# Fitting a nanobody to a helical surface on an HTH domain protein

The surface this nanobody covered was a mostly helical, hydrophobic patch with acidic residues around its rim. It belonged to an HTH cro/C1-type domain-containing protein from Anaeromassilibacillus. Every structure and binding outcome described here was computed, not measured.

Target sequence: MKDKVTRDLLRMCQNFRRLRRERGISLEELSKNTLVEESLLQCLEADDVPDAFDVEQFCRMCEYFQIRPSEAFQEPKEANSDRNG

Starting nanobody: QVQLVESGGGLVQAGGSLRLSCAASGFTFFVWRMEWYRQAPGKEREGVASIGLGGHGTRYADSVKGRFTISRDNAKNTVYLQMNSLKPEDTAVYYCNVETVGDGGSAADYWGQGTQVTVSA

This is the structural model for those sequences.
């Protein structure tokens, strides 16, 4: 059975993936700007959070995307939702 | 607020065992890595053991390898330190530590109050 930590990590992966794709950012560009190894970013894209991904890297991701850390764990919103309005 | 509460310390004779527990609470965010440190009188605080989120990435100080085992129970928000074959030099205050996101949005360390372990000859 999933626990809260597993659910939170899945939400984090989903939100970082959505933000990267919405903004048209390559994994290479993301890696350069966050100092998170591209191989780790590839793991996050596949909903896998390896032990090498730590809180400092998490905070740099949040800073880069200009979100509060709490927003990384919010339930993911629909991509391309219709509120450009 | 983040709280870490250690328990399980006490007086034990050399060769004995103790199990320390660290109950964590007050997080709105998940916990990445949990660690145990210790500080003997007149010495600097030293790392003893650490464990990553999924129970992987365990690490131990050379002085405790083979005698101490760190584990975690994410359902109970608790980390454990099983200490076997205790020696007088293991006498110290043992502290639990977590790094998580602080109030300013950057990584911050939190510490418990410590639990005294005393090993008599």
């Amino acid at each position: 059975m999933k626990d809260k930590v597993t659910r939170d990590l899945l939400r984090m992966c989903q939100n970082f993936r959505r933000l990267r794709r919405e903004r048209g950012i390559s994994l290479e560009e993301l890696s350069k700007n966050t100092l998170v190894e591209e191989s780790l970013l590839q793991c996050l894209e596949a909903d896998d959070v390896p032990d090498a991904f730590d809180v400092e890297q998490f905070c740099r991701m949040c800073e880069y995307f200009q979100i509060r850390p709490s927003e990384a764990f919010q339930e993911p919103k629909e991509a391309n939702s219709d509120r450009n309005g | 607020q983040v709280q870490l509460v250690e328990s399980g310390g006490g007086l034990v004779q050399a060769g004995g065992s103790l199990r320390l527990s660290c109950a964590a609470s007050g997080f709105t965010f998940f916990v990445w890595r949990m660690e145990w440190y210790r500080q003997a009188p007149g010495k600097e605080r030293e790392g003893v053991a650490s464990i990553g989120l999924g129970g992987h990435g365990t690490r131990y100080a050379d002085s405790v390898k083979g005698r101490f085992t760190i584990s975690r129970d994410n359902a109970k928000n608790t980390v454990y330190l099983q200490m076997n074959s205790l020696k007088p030099e293991d006498t110290a205050v043992y502290y639990c530590n977590v790094e998580t996101v602080g109030d300013g949005g950057s990584a911050a360390d939190y510490w418990g109050q410590g639990t005294q372990v005393t090993v008599s000859a």

Numbering runs sequentially along each chain, without an antibody scheme. In the starting model, the binder's CDR1 loop laid Phe29, Phe30 and Trp32 across the patch, with Trp32 against target Phe53, Val55 and Phe58, while binder Arg33 formed a salt bridge with target Asp51. CDR2 reached target Leu9, and CDR3 covered the area around target Val55, Cys59 and Pro69. Each design was made from the best design so far, and its replacements were carried forward only after a predicted gain.

## The acidic rim and the hydrophobic patch

The first design changed binder Gly52 to Arg in CDR2, where the glycine had only grazed target Asp51. The result was a predicted loss. Arg52 lay against that aspartate and hydrogen-bonded to its backbone, but binder Arg33 lost its salt bridge there. The new arginine may have displaced a more useful interaction than it supplied.

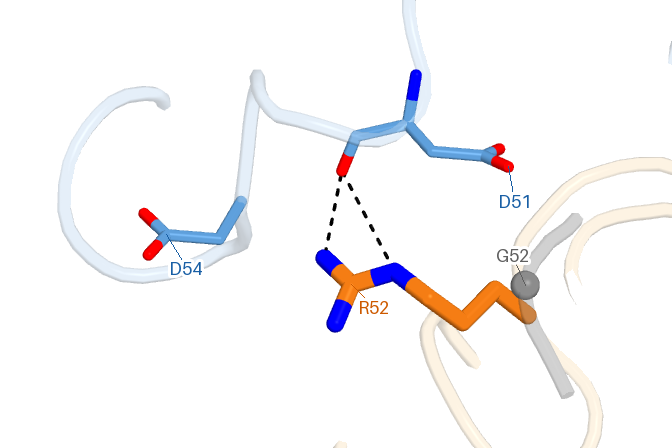
Binder Gly52 to Arg near target Asp51 and Asp54, with the old residue gray, the new one orange and the target's residues blue. Here and below, any dashes link polar atoms that lie close in one sampled model; the text counts only contacts that most of the models share.

Next came binder Phe29 to Tyr with Gly105 to Arg. Phe29 had rested on target Pro69, Ser70 and Phe73, and Gly105 in CDR3 had brushed target Cys59 and Pro69. This pair brought a predicted loss. The binder could not be placed reliably, so there were no contacts to show whether the added hydroxyl or the long, charged side chain was responsible.

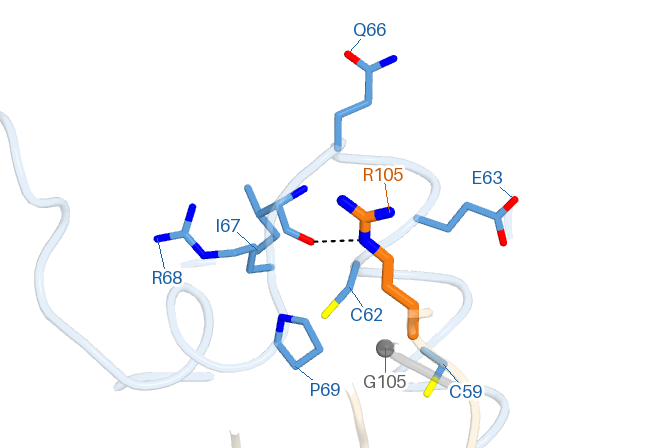
Binder Gly105 to Arg among target residues including Cys59, Glu63 and Pro69.

Binder Ser106 to Tyr altered a CDR3 residue that had made glancing contact with target Cys59. A large predicted loss followed, with no dependable model of the complex. An aromatic ring may have been too bulky for this part of the loop.

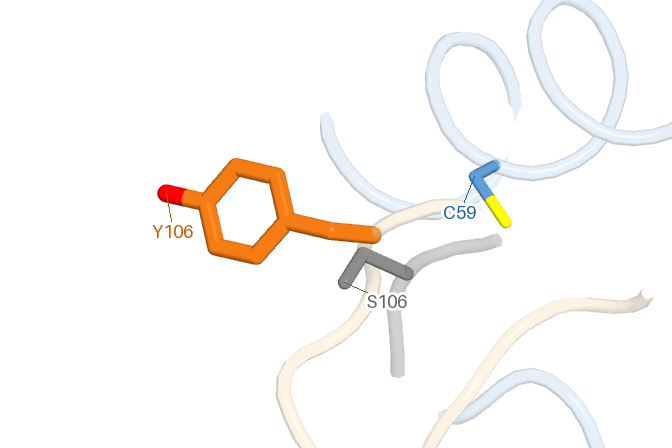
Binder Ser106 to Tyr beside target Cys59, overlaid on the earlier pose.

One design spanned all three binder loops with Phe30 to Ile, Leu53 to Pro and Gly102 to Phe. Phe30 had covered target Val5, Asp8, Leu9 and Phe73, Leu53 had met target Leu9, and Gly102 had no consistent partner. The predicted loss was large, and the binding arrangement became uncertain. Adding a proline or removing a glycine can reshape a loop, but the three effects could not be separated.

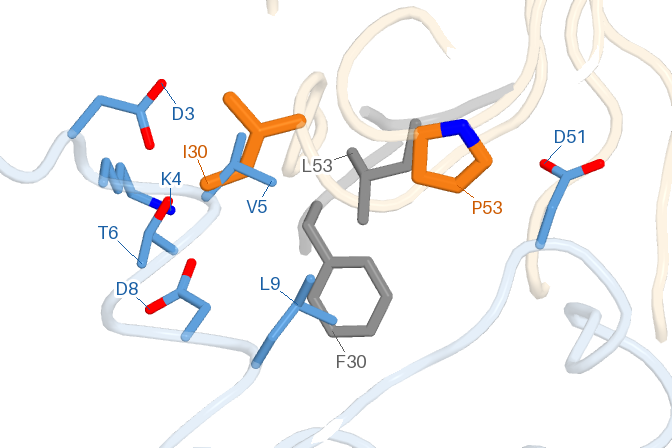
Binder Phe30 to Ile and Leu53 to Pro on the earlier pose, near target Val5, Asp8, Leu9 and Asp51.

## CDR3 and its neighbors along the target's Val55 helix

Binder Asp103 to Pro was paired with Ala107 to Gly. The aspartate had made no lasting contact, whereas the alanine had sat against target Val55 and Glu56. Together they produced a large predicted loss and no trustworthy pose. Stiffening one point of CDR3 while loosening another, and removing a contacting methyl group, could have disturbed its fit.

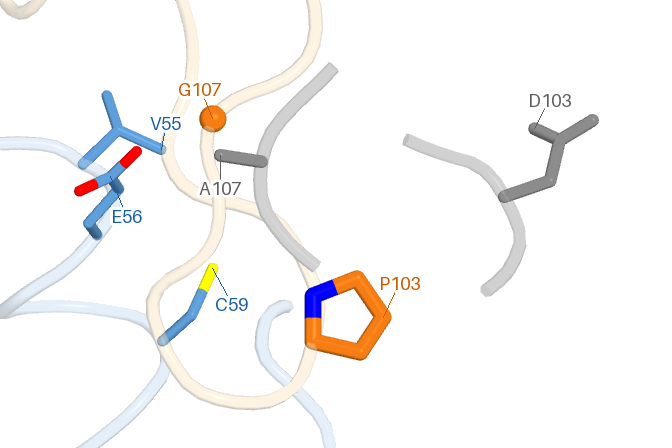
Binder Asp103 to Pro and Ala107 to Gly on the earlier pose, with target Val55, Glu56 and Cys59.

The following design combined binder Phe30 to Thr, Thr100 to Asn and Val101 to Met. Phe30 had bridged the target's first helix and its Phe73, Thr100 had skimmed target Val55, and Val101 had nestled against target Phe58, Cys59 and Pro69. Here too the predicted loss was large. Two hydrophobic contact residues had changed at once, and without a reliable complex the cause stayed open.

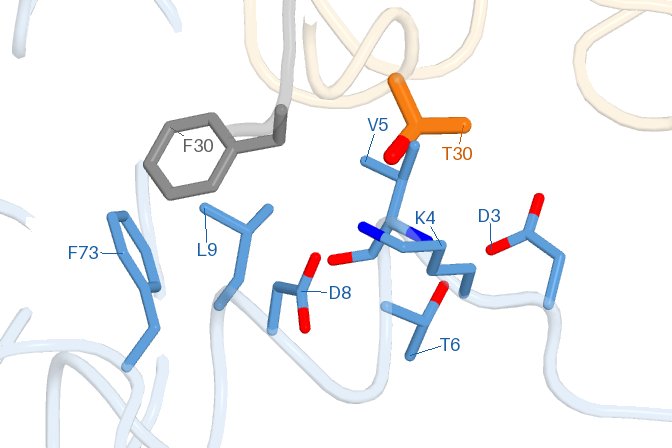
Binder Phe30 to Thr on the earlier pose, near target Val5, Asp8, Leu9 and Phe73.

Binder Gly105 to Leu and Ser106 to Ala changed two neighbors that had both lightly touched target Cys59, with Gly105 also near target Pro69. The outcome was a large predicted loss, with the binder's position unresolved. Since the original contacts were so light, these residues may have mattered mainly for the shape of the loop.

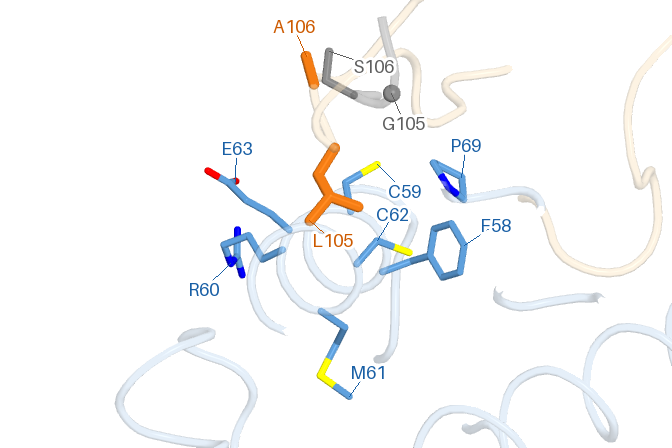
Binder Gly105 to Leu and Ser106 to Ala on the earlier pose, around target Cys59, Cys62 and Pro69.

Binder Val101 to Ile, at the contact with target Phe58, Cys59 and Pro69, was then tried with Ser106 to Tyr at the edge of that same cysteine. This gave a large predicted loss and no credible placement. The tyrosine had already done comparable harm alone, so the design said little about isoleucine.

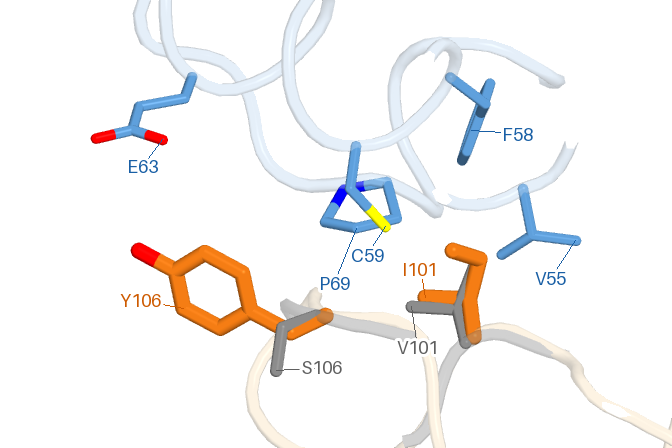
Binder Val101 to Ile and Ser106 to Tyr on the earlier pose, facing target Phe58, Cys59 and Pro69.

Binder Gly105 to Arg was also tested by itself, at the fringe of target Cys59 and Pro69. It led to a large predicted loss, leaving the pose too uncertain to interpret. Every design that replaced this glycine had fared worse, suggesting that the loop needed its small size or backbone freedom. Why the earlier pairing with binder Tyr29 lost less was unexplained.

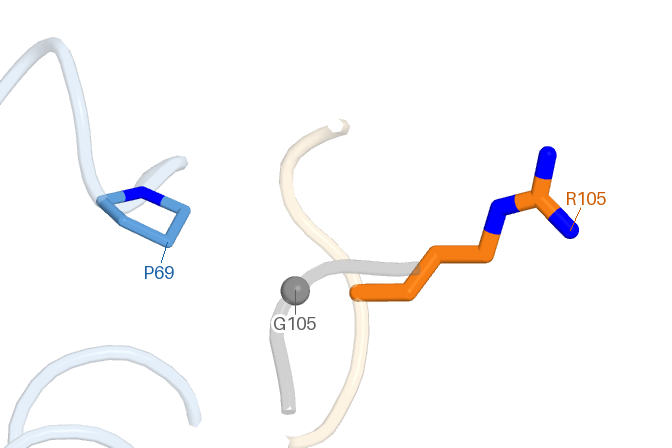
Binder Gly105 to Arg with target Pro69.

Binder Gly52 to Ala, next to target Asp51, came with Val101 to Lys, where the valine had met target Phe58, Cys59 and Pro69. The prediction was a large loss, and no well-defined complex emerged. Putting a charge against that nonpolar surface was a plausible cause, although the alanine could also have contributed.

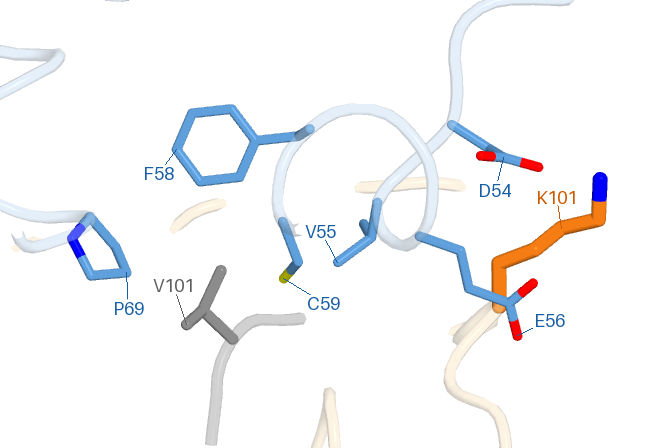
Binder Val101 to Lys on the earlier pose, near target Val55, Phe58, Cys59 and Pro69.

## CDR1 at the target's Phe73, and the CDR3 edge

Still working from the starting nanobody, the next design changed binder Phe30 to Pro, removing the ring that lay on target Val5, Asp8, Leu9 and Phe73. It delivered a predicted gain and became the best design so far. Pro30 retained only the contact with target Phe73, and binder Arg33 lost its salt bridge to target Asp51, so the contacts did not explain the gain. Proline restricts the backbone and may have held CDR1 in a suitable shape.

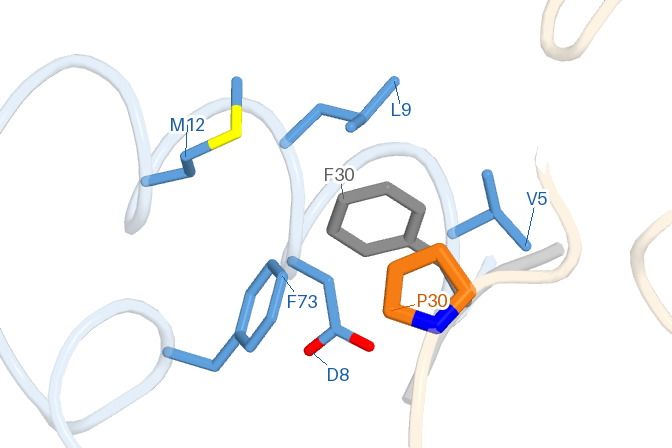
Binder Phe30 to Pro with target Val5, Asp8, Leu9, Met12 and Phe73.

With Pro30 in place, binder Phe29 to Met replaced the ring resting on target Pro69, Ser70 and Phe73. That meant a predicted loss. Met29 kept those partners and added target Phe58, binder Trp32 reached target Phe73, and binder Glu99 no longer sat close to the like charge of target Glu56. These apparently helpful changes did not account for the result.

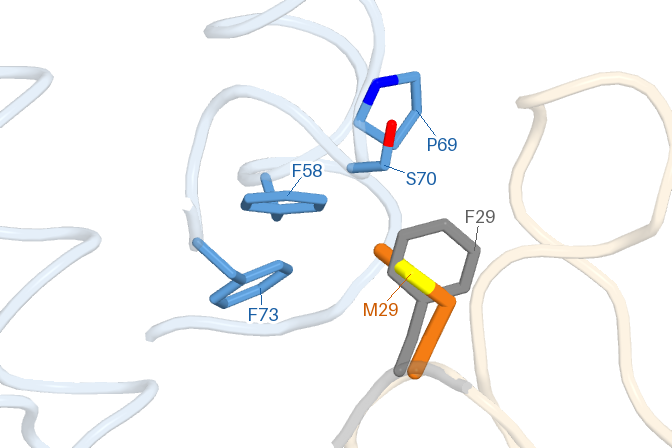
Binder Phe29 to Met against target Phe58, Pro69, Ser70 and Phe73.

Binder Pro30 to Phe was then combined with Gly102 to Phe and Ser106 to Asp. Pro30 had leaned on target Phe73, Gly102 had lacked a regular partner, and Ser106 had just reached target Cys59. The combination registered a predicted loss.

The binder shifted. Its Phe30 met target Phe73, its Phe102 grazed target Pro69, and its Asp106 found no stable contact. Binder Asp103 gained a salt bridge to target Arg68 and a hydrogen bond to the backbone of target Ser70, but binder Phe29 came off target Pro69, Ser70 and Phe73. The lost packing probably outweighed the polar additions.

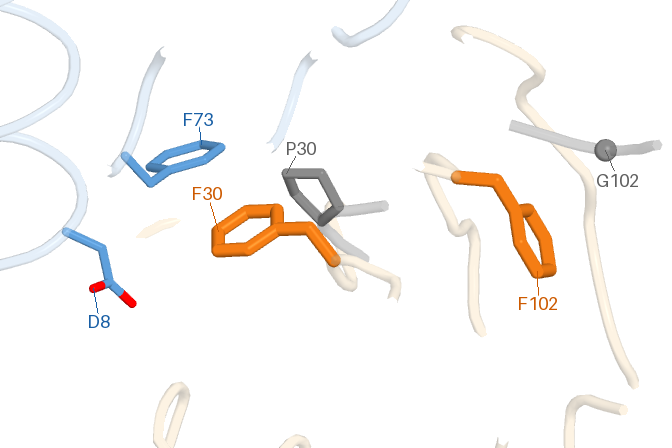
Binder Pro30 to Phe and Gly102 to Phe with target Asp8 and Phe73, the old binder overlaid on the new pose.

Binder Ser106 to Gly removed the small side chain at the edge of target Cys59. The prediction was essentially unchanged, and serine stayed. Gly106 brushed the same cysteine, while binder Glu99 was no longer near target Glu56. The serine hydroxyl thus seemed dispensable, even though tyrosine had been poorly tolerated here.

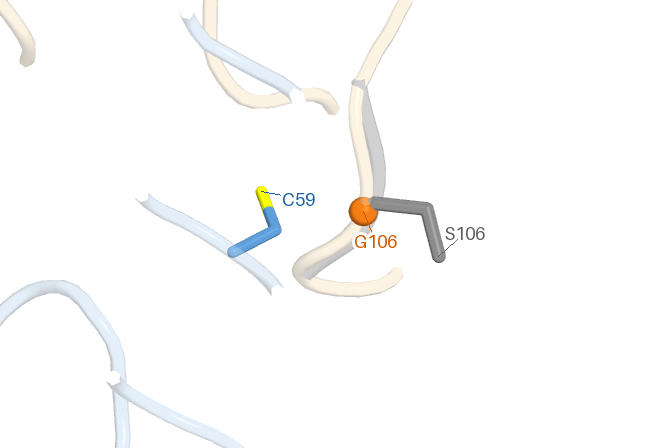
Binder Ser106 to Gly beside target Cys59.

In CDR1, binder Thr28 to Gly accompanied Phe29 to Met. Thr28 had formed a backbone hydrogen bond with target Lys4, and Phe29 had covered target Pro69, Ser70 and Phe73. A predicted loss resulted. Gly28 made only faint contact with the lysine, and Met29 held target Pro69 and Phe73 but not Ser70. A looser CDR1 may have been the cause, and separating binder Glu99 from target Glu56 again failed to compensate.

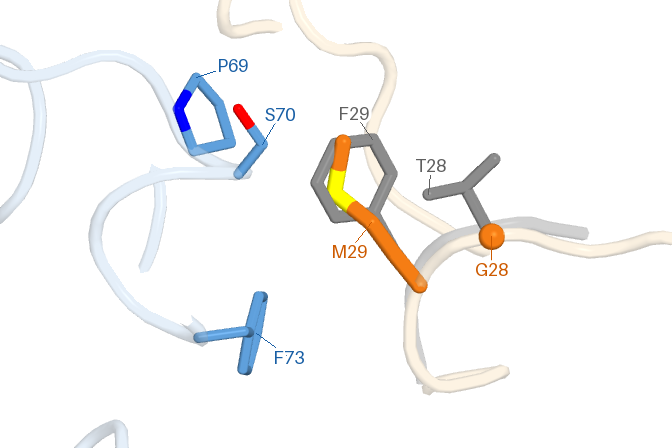
Binder Thr28 to Gly and Phe29 to Met near target Pro69, Ser70 and Phe73.

## The target's first helix and the center of the patch

Binder Leu53 to Ile came with Ala108 to Glu. In the best design so far, Leu53 had contacted target Val5 and Leu9, while Ala108 had no persistent contact. The pair yielded a predicted gain, and both replacements were carried forward. Ile53 kept the same hydrophobic partners and added a backbone hydrogen bond to target Asp51, whereas Glu108 found no steady partner. The branched isoleucine may have seated CDR2 better, although neither replacement was tested alone.

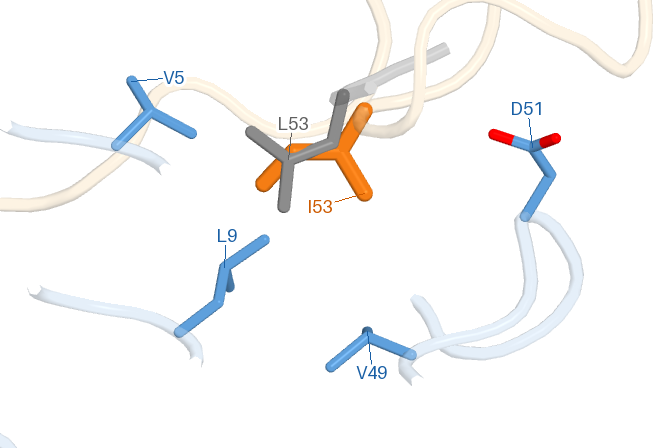
Binder Leu53 to Ile with target Val5, Leu9, Val49 and Asp51.

On this background, binder Pro30 to Phe was tried alone, where the proline now touched target Asp8 and Phe73. The reversal came out as a predicted loss. Phe30 again spread over target Val5, Asp8, Leu9 and Phe73, but binder Thr28 lost its backbone hydrogen bond to target Lys4. This supported the inference that loop geometry mattered more here than the area one side chain covered.

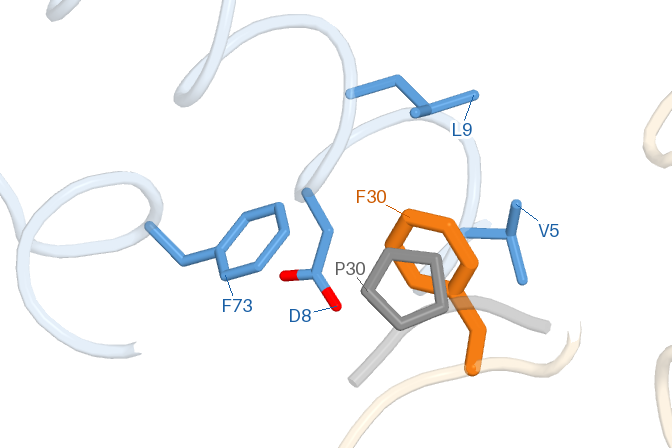
Binder Pro30 to Phe against target Val5, Asp8, Leu9 and Phe73.

Another design combined binder Phe29 to Met, Gly54 to Leu and Glu99 to Val. Phe29 had lain on target Pro69, Ser70 and Phe73, Gly54 had made a backbone hydrogen bond to target Asp51, and Glu99 had only skimmed target Val55. The predicted gain was large, and all three replacements entered the best design so far.

Met29 kept the ring's partners, Leu54 traded the hydrogen bond for contact with target Leu9, and Val99 settled against target Val55. Binder Trp32 gained packing against target Leu9, Met12 and Phe53, while binder Ala107 left target Glu56. A more continuous hydrophobic interface, with one less carboxylate near the acidic rim, was a likely explanation. No single replacement could take the credit, and Met29 alone had earlier brought a predicted loss.

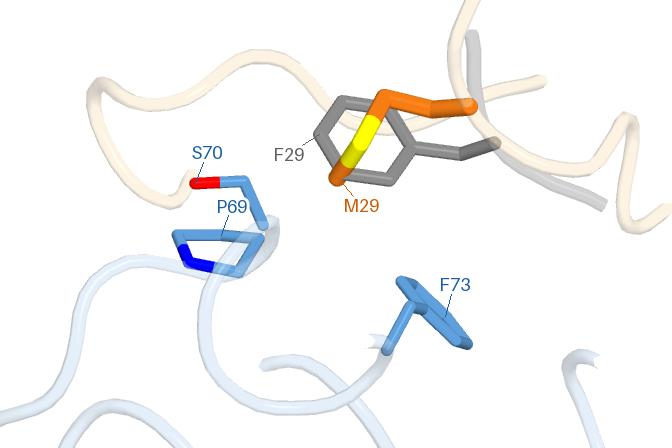
Binder Phe29 to Met with target Pro69, Ser70 and Phe73.

Binder Met29 to Phe, Ile53 to Leu and Val99 to Glu restored three original residues. Met29 had contacted target Pro69, Ser70 and Phe73, Ile53 had met target Val5 and Leu9, and Val99 had pressed on target Val55. This amounted to a large predicted loss.

Phe29 and Leu53 kept the same partners, but Glu99 scarcely reached target Val55. Binder Trp32 lost target Leu9 and Met12 while gaining a hydrogen bond to the backbone of target Phe53. Binder Pro30 lost target Asp8, and binder Ala107 regained target Glu56. Since binder Leu54 was still present, it apparently could not sustain the broader packing without at least one of the three replaced residues.

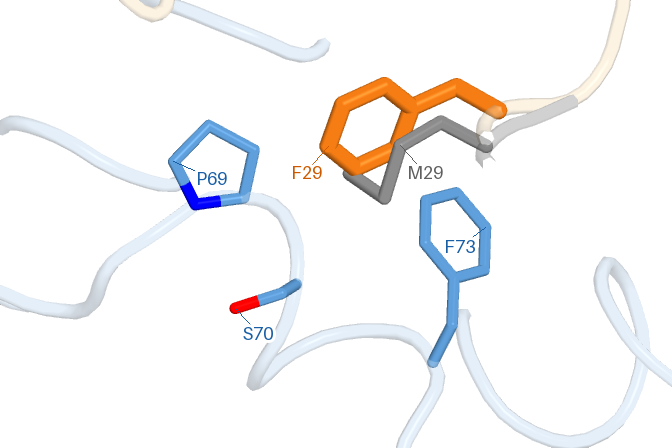
Binder Met29 to Phe with target Pro69, Ser70 and Phe73.

## The interface as a whole

The best design overall carried Phe29 to Met, Phe30 to Pro, Leu53 to Ile, Gly54 to Leu, Glu99 to Val and Ala108 to Glu. It showed a large predicted gain over the start, with a confidently modelled interface.

Final nanobody: QVQLVESGGGLVQAGGSLRLSCAASGFTMPVWRMEWYRQAPGKEREGVASIGILGHGTRYADSVKGRFTISRDNAKNTVYLQMNSLKPEDTAVYYCNVVTVGDGGSAEDYWGQGTQVTVSA

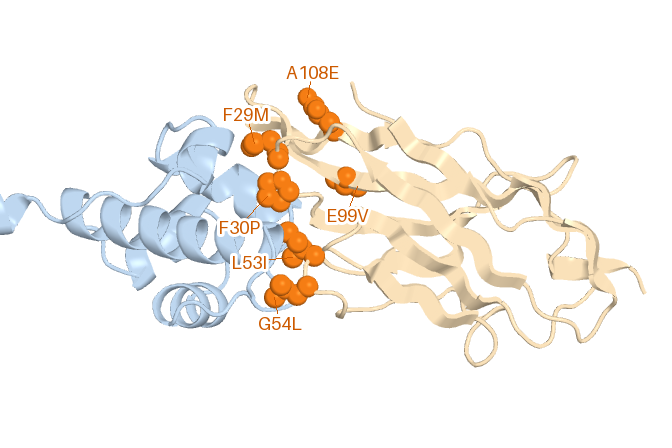
The final complex, with the target pale blue, the binder pale orange and side chains that differ from the start as orange spheres.

The predictions favored a hydrophobic center built around binder Trp32, which reached target Leu9, Met12, Phe53, Asp54, Val55 and Phe58. Aliphatic side chains surrounded it, with binder Ile53 and Leu54 on the target's first helix, binder Val99 and Ala107 on target Val55, and binder Val101 on target Phe58, Cys59 and Pro69. Near target Phe73, proline was preferred to phenylalanine at binder position 30, while position 29 carried a nonpolar side chain, with methionine favored only as part of a combination.

At the rim, the favored model used polar partners. Binder Arg33 formed salt bridges with target Asp54 and Glu56, binder His56 and the Gly57 backbone hydrogen-bonded to target Asp51, and binder Asp103 lay against target Arg68 and hydrogen-bonded to target Ser70.

The predictions disfavored the bulky replacements tried at binder positions 52, 105 and 106, although the small originals made little contact. Less directly, since the evidence came from combined replacements, they also argued against charged side chains at binder positions 99 and 101, where the favored design met the target's nonpolar surface with valines.